Side-chain substitutions in an antibody Fv against ribosomal protein eL33A

The target is large ribosomal subunit protein eL33A: MPAQGHRLYVKAKHLSFQRSKHVIHPGTSLVKIEGCDSKEEAQFYLGKRICFVYKSNKPVRGSKIRVIWGTVSRPHGNSGVVRARFTHNLPPKTFGASLRVMLYPSNV

The starting Fv, numbered sequentially along its heavy (H:) and light (L:) chains, is: VH: QVQLVQSGAEVKKPGASVKVSCKASGYTFTDHAINWVRQAPGQGLEWMGEINLEDGGAYYDEKFQGRVTMTRDTSISTAYMELSRLRSDDTAVYYCARANVGQGLSFDYWGQGTTVTVSS VL: DIQMTQSPSFLSASVGDRVTITCRASQSILFALAWYQQKPEKAPKRLIYKAKKLASGVPSRFSGSGSGTEFTLTISSLQPEDFATYYCQQGYTEKSTFGQGTKLEIK

The predicted pose of the binder on its target:
Amino acid sequence: MPAQGHRLYVKAKHLSFQRSKHVIHPGTSLVKIEGCDSKEEAQFYLGKRICFVYKSNKPVRGSKIRVIWGTVSRPHGNSGVVRARFTHNLPPKTFGASLRVMLYPSNV
Amino acid sequence: QVQLVQSGAEVKKPGASVKVSCKASGYTFTDHAINWVRQAPGQGLEWMGEINLEDGGAYYDEKFQGRVTMTRDTSISTAYMELSRLRSDDTAVYYCARANVGQGLSFDYWGQGTTVTVSS
Amino acid sequence: DIQMTQSPSFLSASVGDRVTITCRASQSILFALAWYQQKPEKAPKRLIYKAKKLASGVPSRFSGSGSGTEFTLTISSLQPEDFATYYCQQGYTEKSTFGQGTKLEIK
Repeated sequence: MPAQGHRLYVKAKHLSFQRSKHVIHPGTSLVKIEGCDSKEEAQFYLGKRICFVYKSNKPVRGSKIRVIWGTVSRPHGNSGVVRARFTHNLPPKTFGASLRVMLYPSNV
Repeated sequence: QVQLVQSGAEVKKPGASVKVSCKASGYTFTDHAINWVRQAPGQGLEWMGEINLEDGGAYYDEKFQGRVTMTRDTSISTAYMELSRLRSDDTAVYYCARANVGQGLSFDYWGQGTTVTVSS
Repeated sequence: DIQMTQSPSFLSASVGDRVTITCRASQSILFALAWYQQKPEKAPKRLIYKAKKLASGVPSRFSGSGSGTEFTLTISSLQPEDFATYYCQQGYTEKSTFGQGTKLEIK
């Protein structure tokens, strides 16, 4: 279950799926976190919860807001990009879309 | 320009409550959490808690659990801290401060402080 | 809870001196460390954020270093306006904590 209430988050963008030379790995998304500009700064975000929030046409439990949860797994390169794994792969149409990285608690 | 303006000094008796306000201007109010920090005379800074201004959720230091309530009114860009069952060791200057998420959750702007004196 | 311990608690120095104040965290806080200056009857003013980054409008004689558990604030050439109390603060955990402060006095 996602944590309740009072959470601070930082904005991020869904860049792409991780790739090897000829293969796309859609189970791993590349994410740019606002203000995260180095591999060292990326360390702060490892293990933190990340989500994609979107609006659906149909309510579930009285809400049209849907959330796909994931976890920041590791740094990608030296410029502050991170890898994230989501419970459901994000659709490719979400490239460039806003994500939220939850700051607290770090072990959720 | 970012500004946090707090309500004026208060004198209270033990057992009373105090509610301090912090009005923000110069930025989008809900983009940054407000933290409350107090300082007793001649003492250091003591963190009390934080309120998320988007949803109104708050997190308190255990020392103040059950006595402190942090709220906000987004329509007037104002955060509030209420401390109940006051005692003499609650005499302090109370500050609101804006947290900057992208800058290591440091406090980039501070209110001018509100002196609360609790005396019998 | 993360304890932040500053040393020294008091420091006496002359204009032009190089001074160093140390802050130690009880567990790693990575780079989530800020330094504040407070003058009597004034609100604190942020000097350094992310352990090493100089805040806007702060003179370059102030610098920060460290990561993990041990951090320093350095003033390279002390000026008359630098006599104040200095605090470190960690933003790593949801409960933020301050060091106990270092009072810097004129010798």

All structures and outcomes here are computed predictions, and no binding has been measured.

Round 1 makes the substitution L:Glu94Arg in CDR-L3, and predicted binding is essentially unchanged. The glutamate rests against target Tyr104. Arginine keeps that contact and adds a hydrogen bond to the backbone of target His6, but neither this bond nor the reversed charge brings a clear benefit. The starting sequence remains the working design.

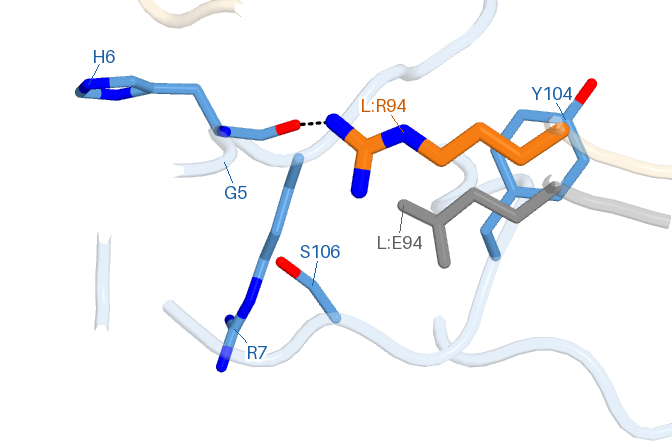
L:Glu94Arg beside target His6, Arg7 and Tyr104, with the old side chain in gray, the new one in orange and target residues in blue. Only one of the repeated predictions is pictured each time, with dashes for its possible hydrogen bonds; the text goes by what most predictions agree on, which may be fewer bonds.

In round 2, H:Asp55Tyr in CDR-H2 is predicted to be tolerated, without gain. The aspartate only grazes target Gly5 and Arg7, whereas the larger tyrosine lies against Pro2. A contact so near the target's N terminus may be too mobile to contribute much, and the aspartate stays.

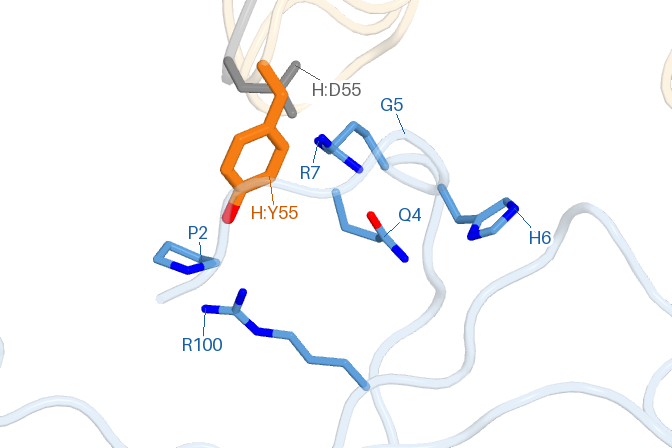
H:Asp55Tyr with target Pro2, Gly5, His6 and Arg7.

Round 3 introduces L:Phe31Tyr in CDR-L1, and the modelled interface improves. Both rings pack against Glu41 and Phe44 in a target helix, but the tyrosine also hydrogen bonds to the Glu41 backbone. Elsewhere, H:Glu54 settles against target Tyr9. The likely advantage is that the hydroxyl adds a polar anchor while preserving the aromatic packing. L:Tyr31 enters the working design.

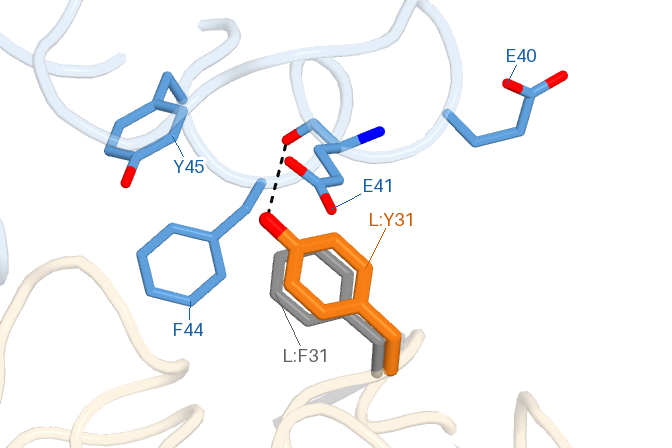
L:Phe31Tyr with target Glu40, Glu41, Phe44 and Tyr45.

Round 4 tests H:Val101Gln in CDR-H3, which gives a poorer predicted binder. Valine sits against target Val10 and Leu103, while glutamine retains only Leu103. H:Ala33 also loses target Leu8, and H:Leu105 loses target Leu103 and Tyr104. A longer, polar side chain appears to fit this hydrophobic patch badly and to unsettle its neighbours, so valine is kept.

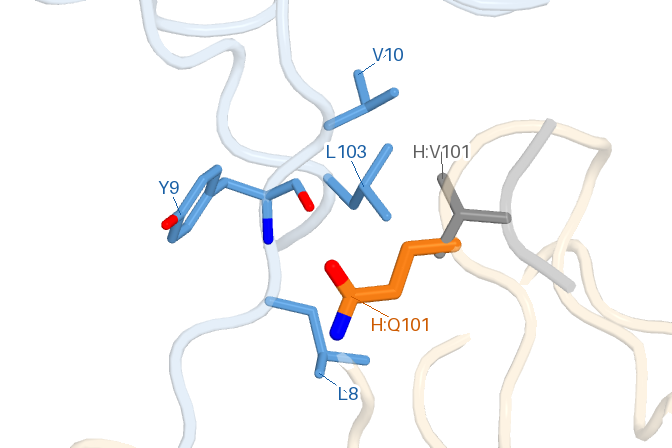
H:Val101Gln among target Leu8, Tyr9, Val10 and Leu103.

With H:Asp31Lys in CDR-H1, the substitution of round 5, predicted binding is reduced. The aspartate forms a salt bridge with target Lys11. The new lysine cannot be placed reliably, so its contacts are uncertain, but exchanging an attractive pair for two positive charges is a plausible cause. The working design retains the aspartate.

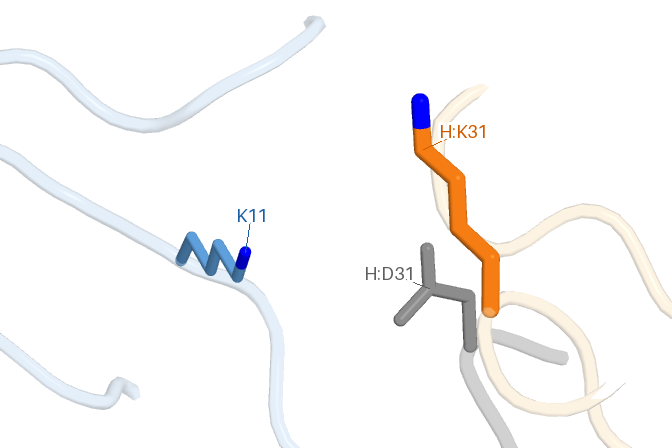
H:Asp31Lys and target Lys11.

Round 6 brings L:Ala32Leu in CDR-L1, and the variant outperforms the working design in silico by a wide margin. Alanine already touches target Phe44, and leucine has the same partner. The gain therefore probably reflects a fuller contact, with the larger aliphatic side chain covering more of the ring and shielding it from water. L:Leu32 is carried forward alongside L:Tyr31.

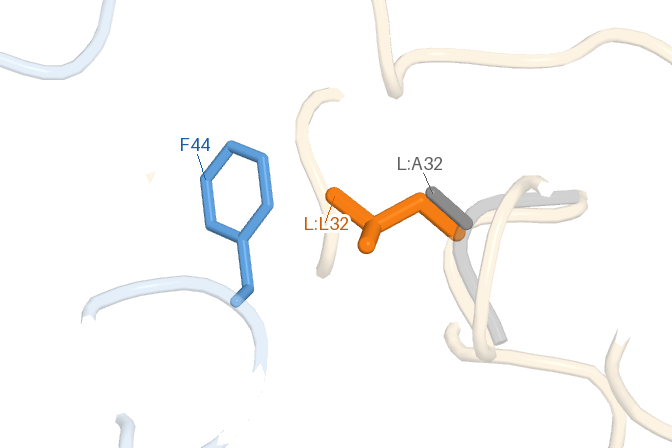
L:Ala32Leu next to target Phe44.

In round 7, L:Thr93Leu in CDR-L3 leaves predicted binding about the same. Either side chain merely brushes target Tyr104 and Ser106, so the extra hydrophobic surface seems to go unused. H:Asn52 gains a hydrogen bond to the target Arg7 backbone, while H:Asp55 parts from target His6 and H:Leu105 from target Leu103. Threonine is retained.

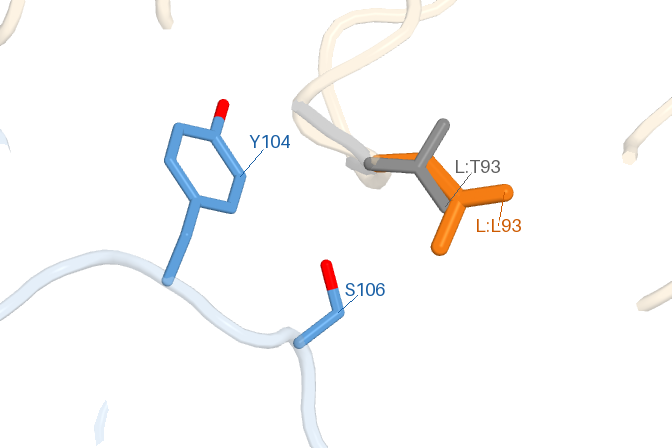
L:Thr93Leu near target Tyr104 and Ser106.

Round 8 repeats L:Glu94Arg, now with both CDR-L1 substitutions present, and it is again predicted to be neutral. Arginine preserves the contact with target Tyr104, leans on His6 and hydrogen bonds to the His6 backbone. H:Ala33 meanwhile loses target Leu8, which may offset these additions. The substitution is not adopted.

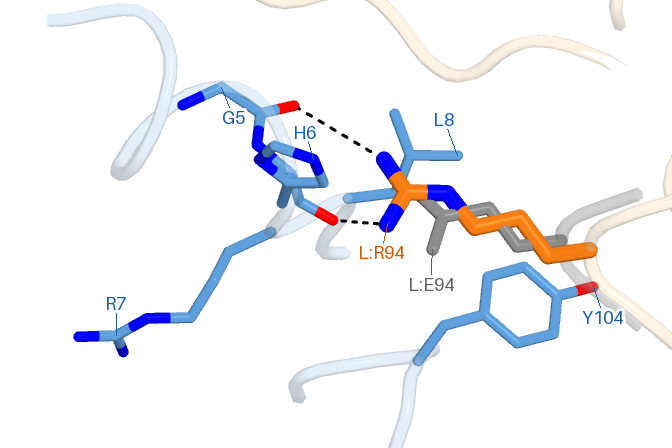
L:Glu94Arg with target His6, Leu8 and Tyr104.

H:Asn52Tyr in CDR-H2 follows in round 9 and performs on a par with the working design in silico. In this background the asparagine only skims target His6, Arg7 and Leu8. Tyrosine packs along that stretch, but H:Ala33 again loses target Leu8. More contact at one position need not improve the whole interface, and asparagine stays.

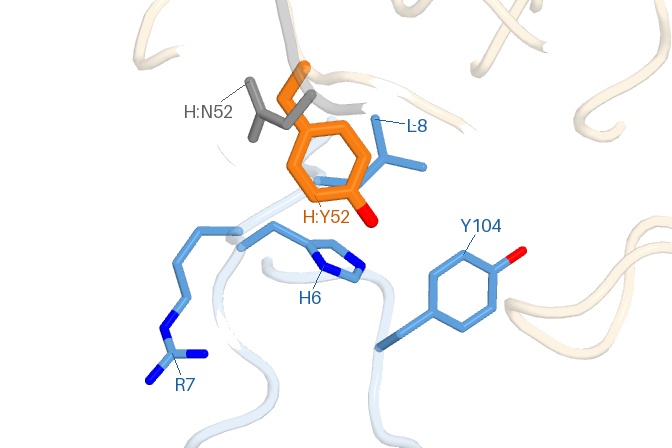
H:Asn52Tyr alongside target His6, Arg7 and Leu8.

Round 10 places H:Gly57Val in CDR-H2, with no appreciable change in predicted binding. Glycine makes only marginal contact with target His6, and valine does no more. The loop apparently has room for a branched side chain, but this one finds nothing new to hold and is set aside.

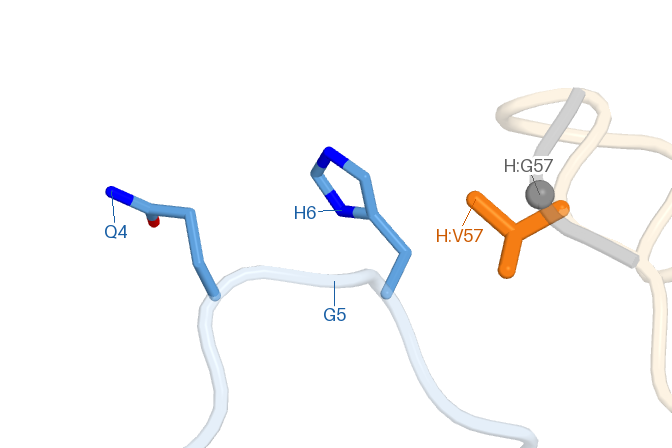
H:Gly57Val near target Gln4, Gly5 and His6.

In round 11 the same position receives H:Gly57Leu, which is also predicted to be tolerated. Leucine reaches target Gly5, and the surrounding contacts rearrange. Target His6 exchanges H:Asp55 for a hydrogen bond with H:Glu50 and packing with H:Tyr59. H:Asn52 bonds to the target Arg7 backbone, and H:Ala33 loses target Leu8. These changes seem to balance, and glycine remains.

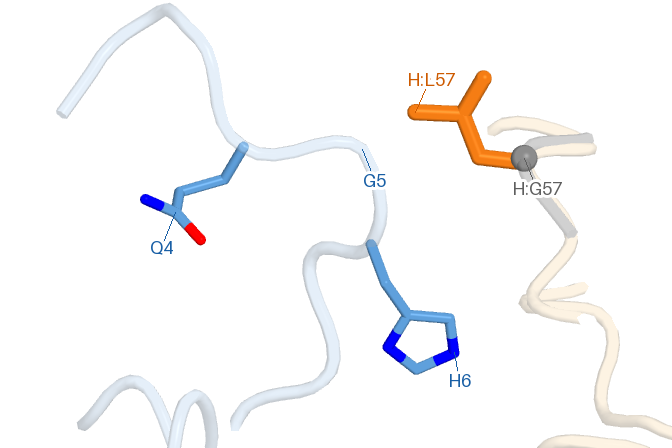
H:Gly57Leu with target Gln4, Gly5 and His6.

Round 12 makes H:Ala99Leu in CDR-H3, and predicted binding is improved. Alanine has no consistent target contact, and leucine only just reaches target Leu8. H:Asn52 gains a hydrogen bond to the target Arg7 backbone and the H:Gly57 backbone gains one to target His6, while H:Asp55 releases that histidine and H:Ala33 loses target Leu8. The contacts do not clearly explain the gain, although leucine may fill space that supports the binding loops. H:Leu99 joins the working design.

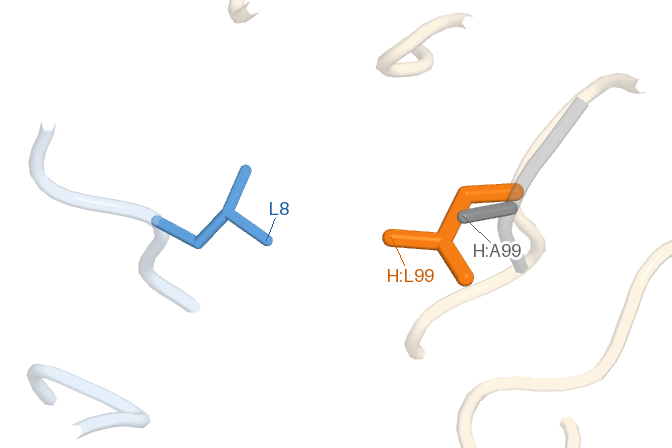
H:Ala99Leu and target Leu8.

With H:Gly57Tyr in round 13, the modelled interface is neither better nor worse. Ring packing on target His6 replaces the glycine's backbone hydrogen bond to it. H:Asp55 regains that histidine and L:Glu94 forms a salt bridge with target Arg7, but H:Asn52 loses its bond to the same arginine's backbone. Like valine and leucine, tyrosine offers no net advantage and is not kept.

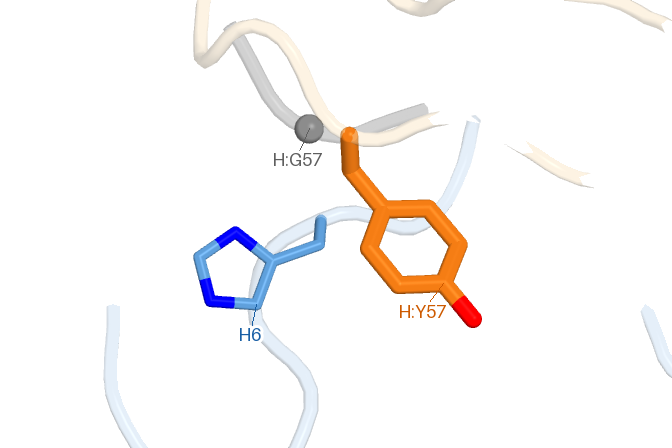
H:Gly57Tyr beside target His6.

Round 14 examines L:Tyr31Asn in CDR-L1, which is predicted to be damaging. Asparagine still hydrogen bonds to target Glu41, but the ring's packing against Glu41 and Phe44 disappears. L:Lys53 also loses its salt bridge with target Glu41, although L:Lys50 gains one with target Asp37. Together with round 3, this suggests that a hydrogen bond here supplements aromatic packing but cannot replace it. Tyrosine stays.

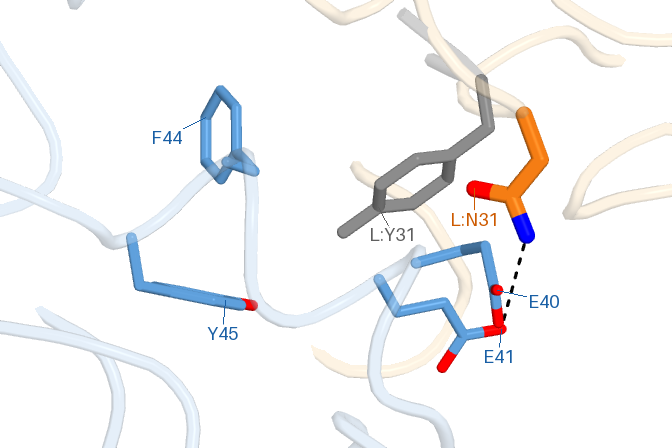
L:Tyr31Asn with target Glu40, Glu41, Phe44 and Tyr45.

Round 15 applies L:Glu94Arg to the design containing H:Leu99, and predicted binding is once more unchanged. Arginine, like glutamate, lies against target Tyr104. H:Leu99 now packs against target Leu8, and the L:Thr93 backbone hydrogen bonds to target Tyr104. The similar results in three backgrounds suggest that the sign of the charge matters little here. Glutamate is retained.

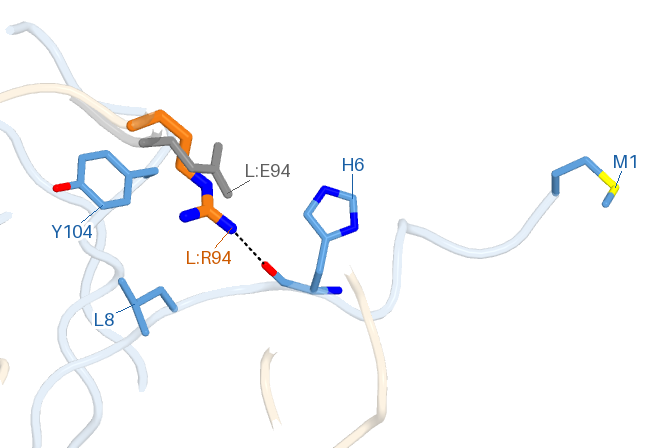
L:Glu94Arg near target Met1, His6, Leu8 and Tyr104.

In round 16, H:Tyr59Gln in CDR-H2 yields a comparable predicted binder. Tyrosine makes a glancing contact with target His6, and glutamine has no stable partner. The hydrogen bonds from H:Asn52 to target Arg7 and from H:Gly57 to target His6 are lost, while H:Asp55 moves against the histidine. This network appears able to rearrange at little cost, and the working design is left as it is.

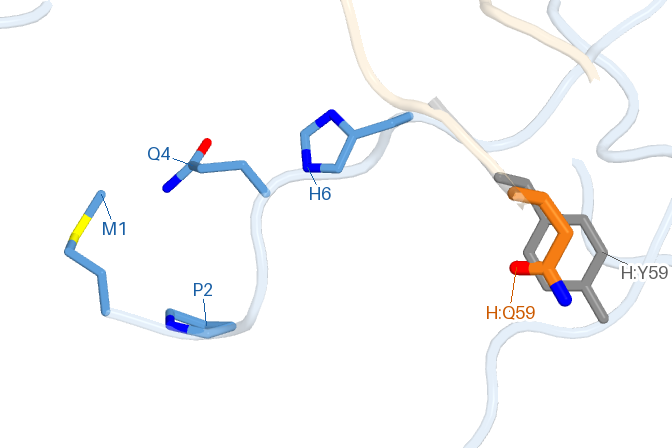
H:Tyr59Gln with target Met1, Pro2, Gln4 and His6.

Round 17 introduces L:Gly91Asp in CDR-L3, and the variant underperforms in silico. The backbone hydrogen bond to target Tyr104 survives. H:Leu99 gains packing on target Leu8, but H:Glu50 loses it, and H:Gly57 no longer bonds to target His6. The local contact does not account for the decline; a charged side chain may be hard to accommodate where the backbone approaches the target so closely. Glycine is kept.

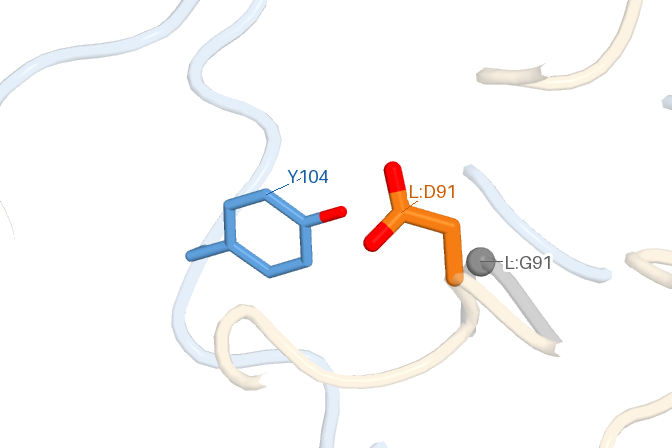
L:Gly91Asp beside target Tyr104.

The best design of the series carries L:Phe31Tyr/L:Ala32Leu/H:Ala99Leu. It is a far better predicted binder than the start, and its interface is modelled with confidence. Its sequence is: VH: QVQLVQSGAEVKKPGASVKVSCKASGYTFTDHAINWVRQAPGQGLEWMGEINLEDGGAYYDEKFQGRVTMTRDTSISTAYMELSRLRSDDTAVYYCARLNVGQGLSFDYWGQGTTVTVSS VL: DIQMTQSPSFLSASVGDRVTITCRASQSILYLLAWYQQKPEKAPKRLIYKAKKLASGVPSRFSGSGSGTEFTLTISSLQPEDFATYYCQQGYTEKSTFGQGTKLEIK

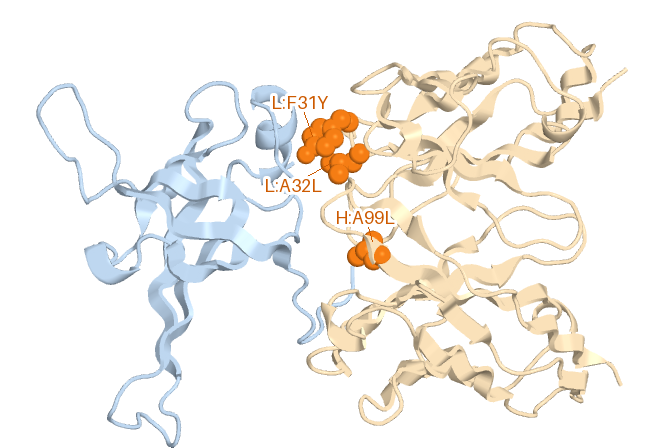
The final complex, with the target in pale blue, the binder in pale orange and the side chains that differ from the start as orange spheres.

Against this target, the predictions favor above all generous nonpolar packing around target Phe44, supplied by L:Leu30, L:Tyr31, L:Leu32, L:Tyr92 and H:Leu105. Leucine is strongly preferred to alanine at L:32, and L:31 does best with an aromatic ring that can also donate a hydrogen bond. Beside this cluster, L:Lys50 and L:Lys53 complement the charge of target Glu41. In CDR-H3, the predictions favor a compact hydrophobic residue at H:101, against target Val10 and Leu103, and leucine over alanine at H:99, near target Leu8. They also favor keeping an acid at H:31, opposite target Lys11, and glycine at L:91, whose backbone bonds to target Tyr104.

The changes to avoid, by the same predictions, are a polar side chain at H:101, loss of the ring at L:31, a positive charge at H:31 and aspartate at L:91. The substitutions tried at L:93, L:94 and the CDR-H2 positions facing the target's N-terminal loop are tolerated, but they reshuffle contacts without improving predicted binding.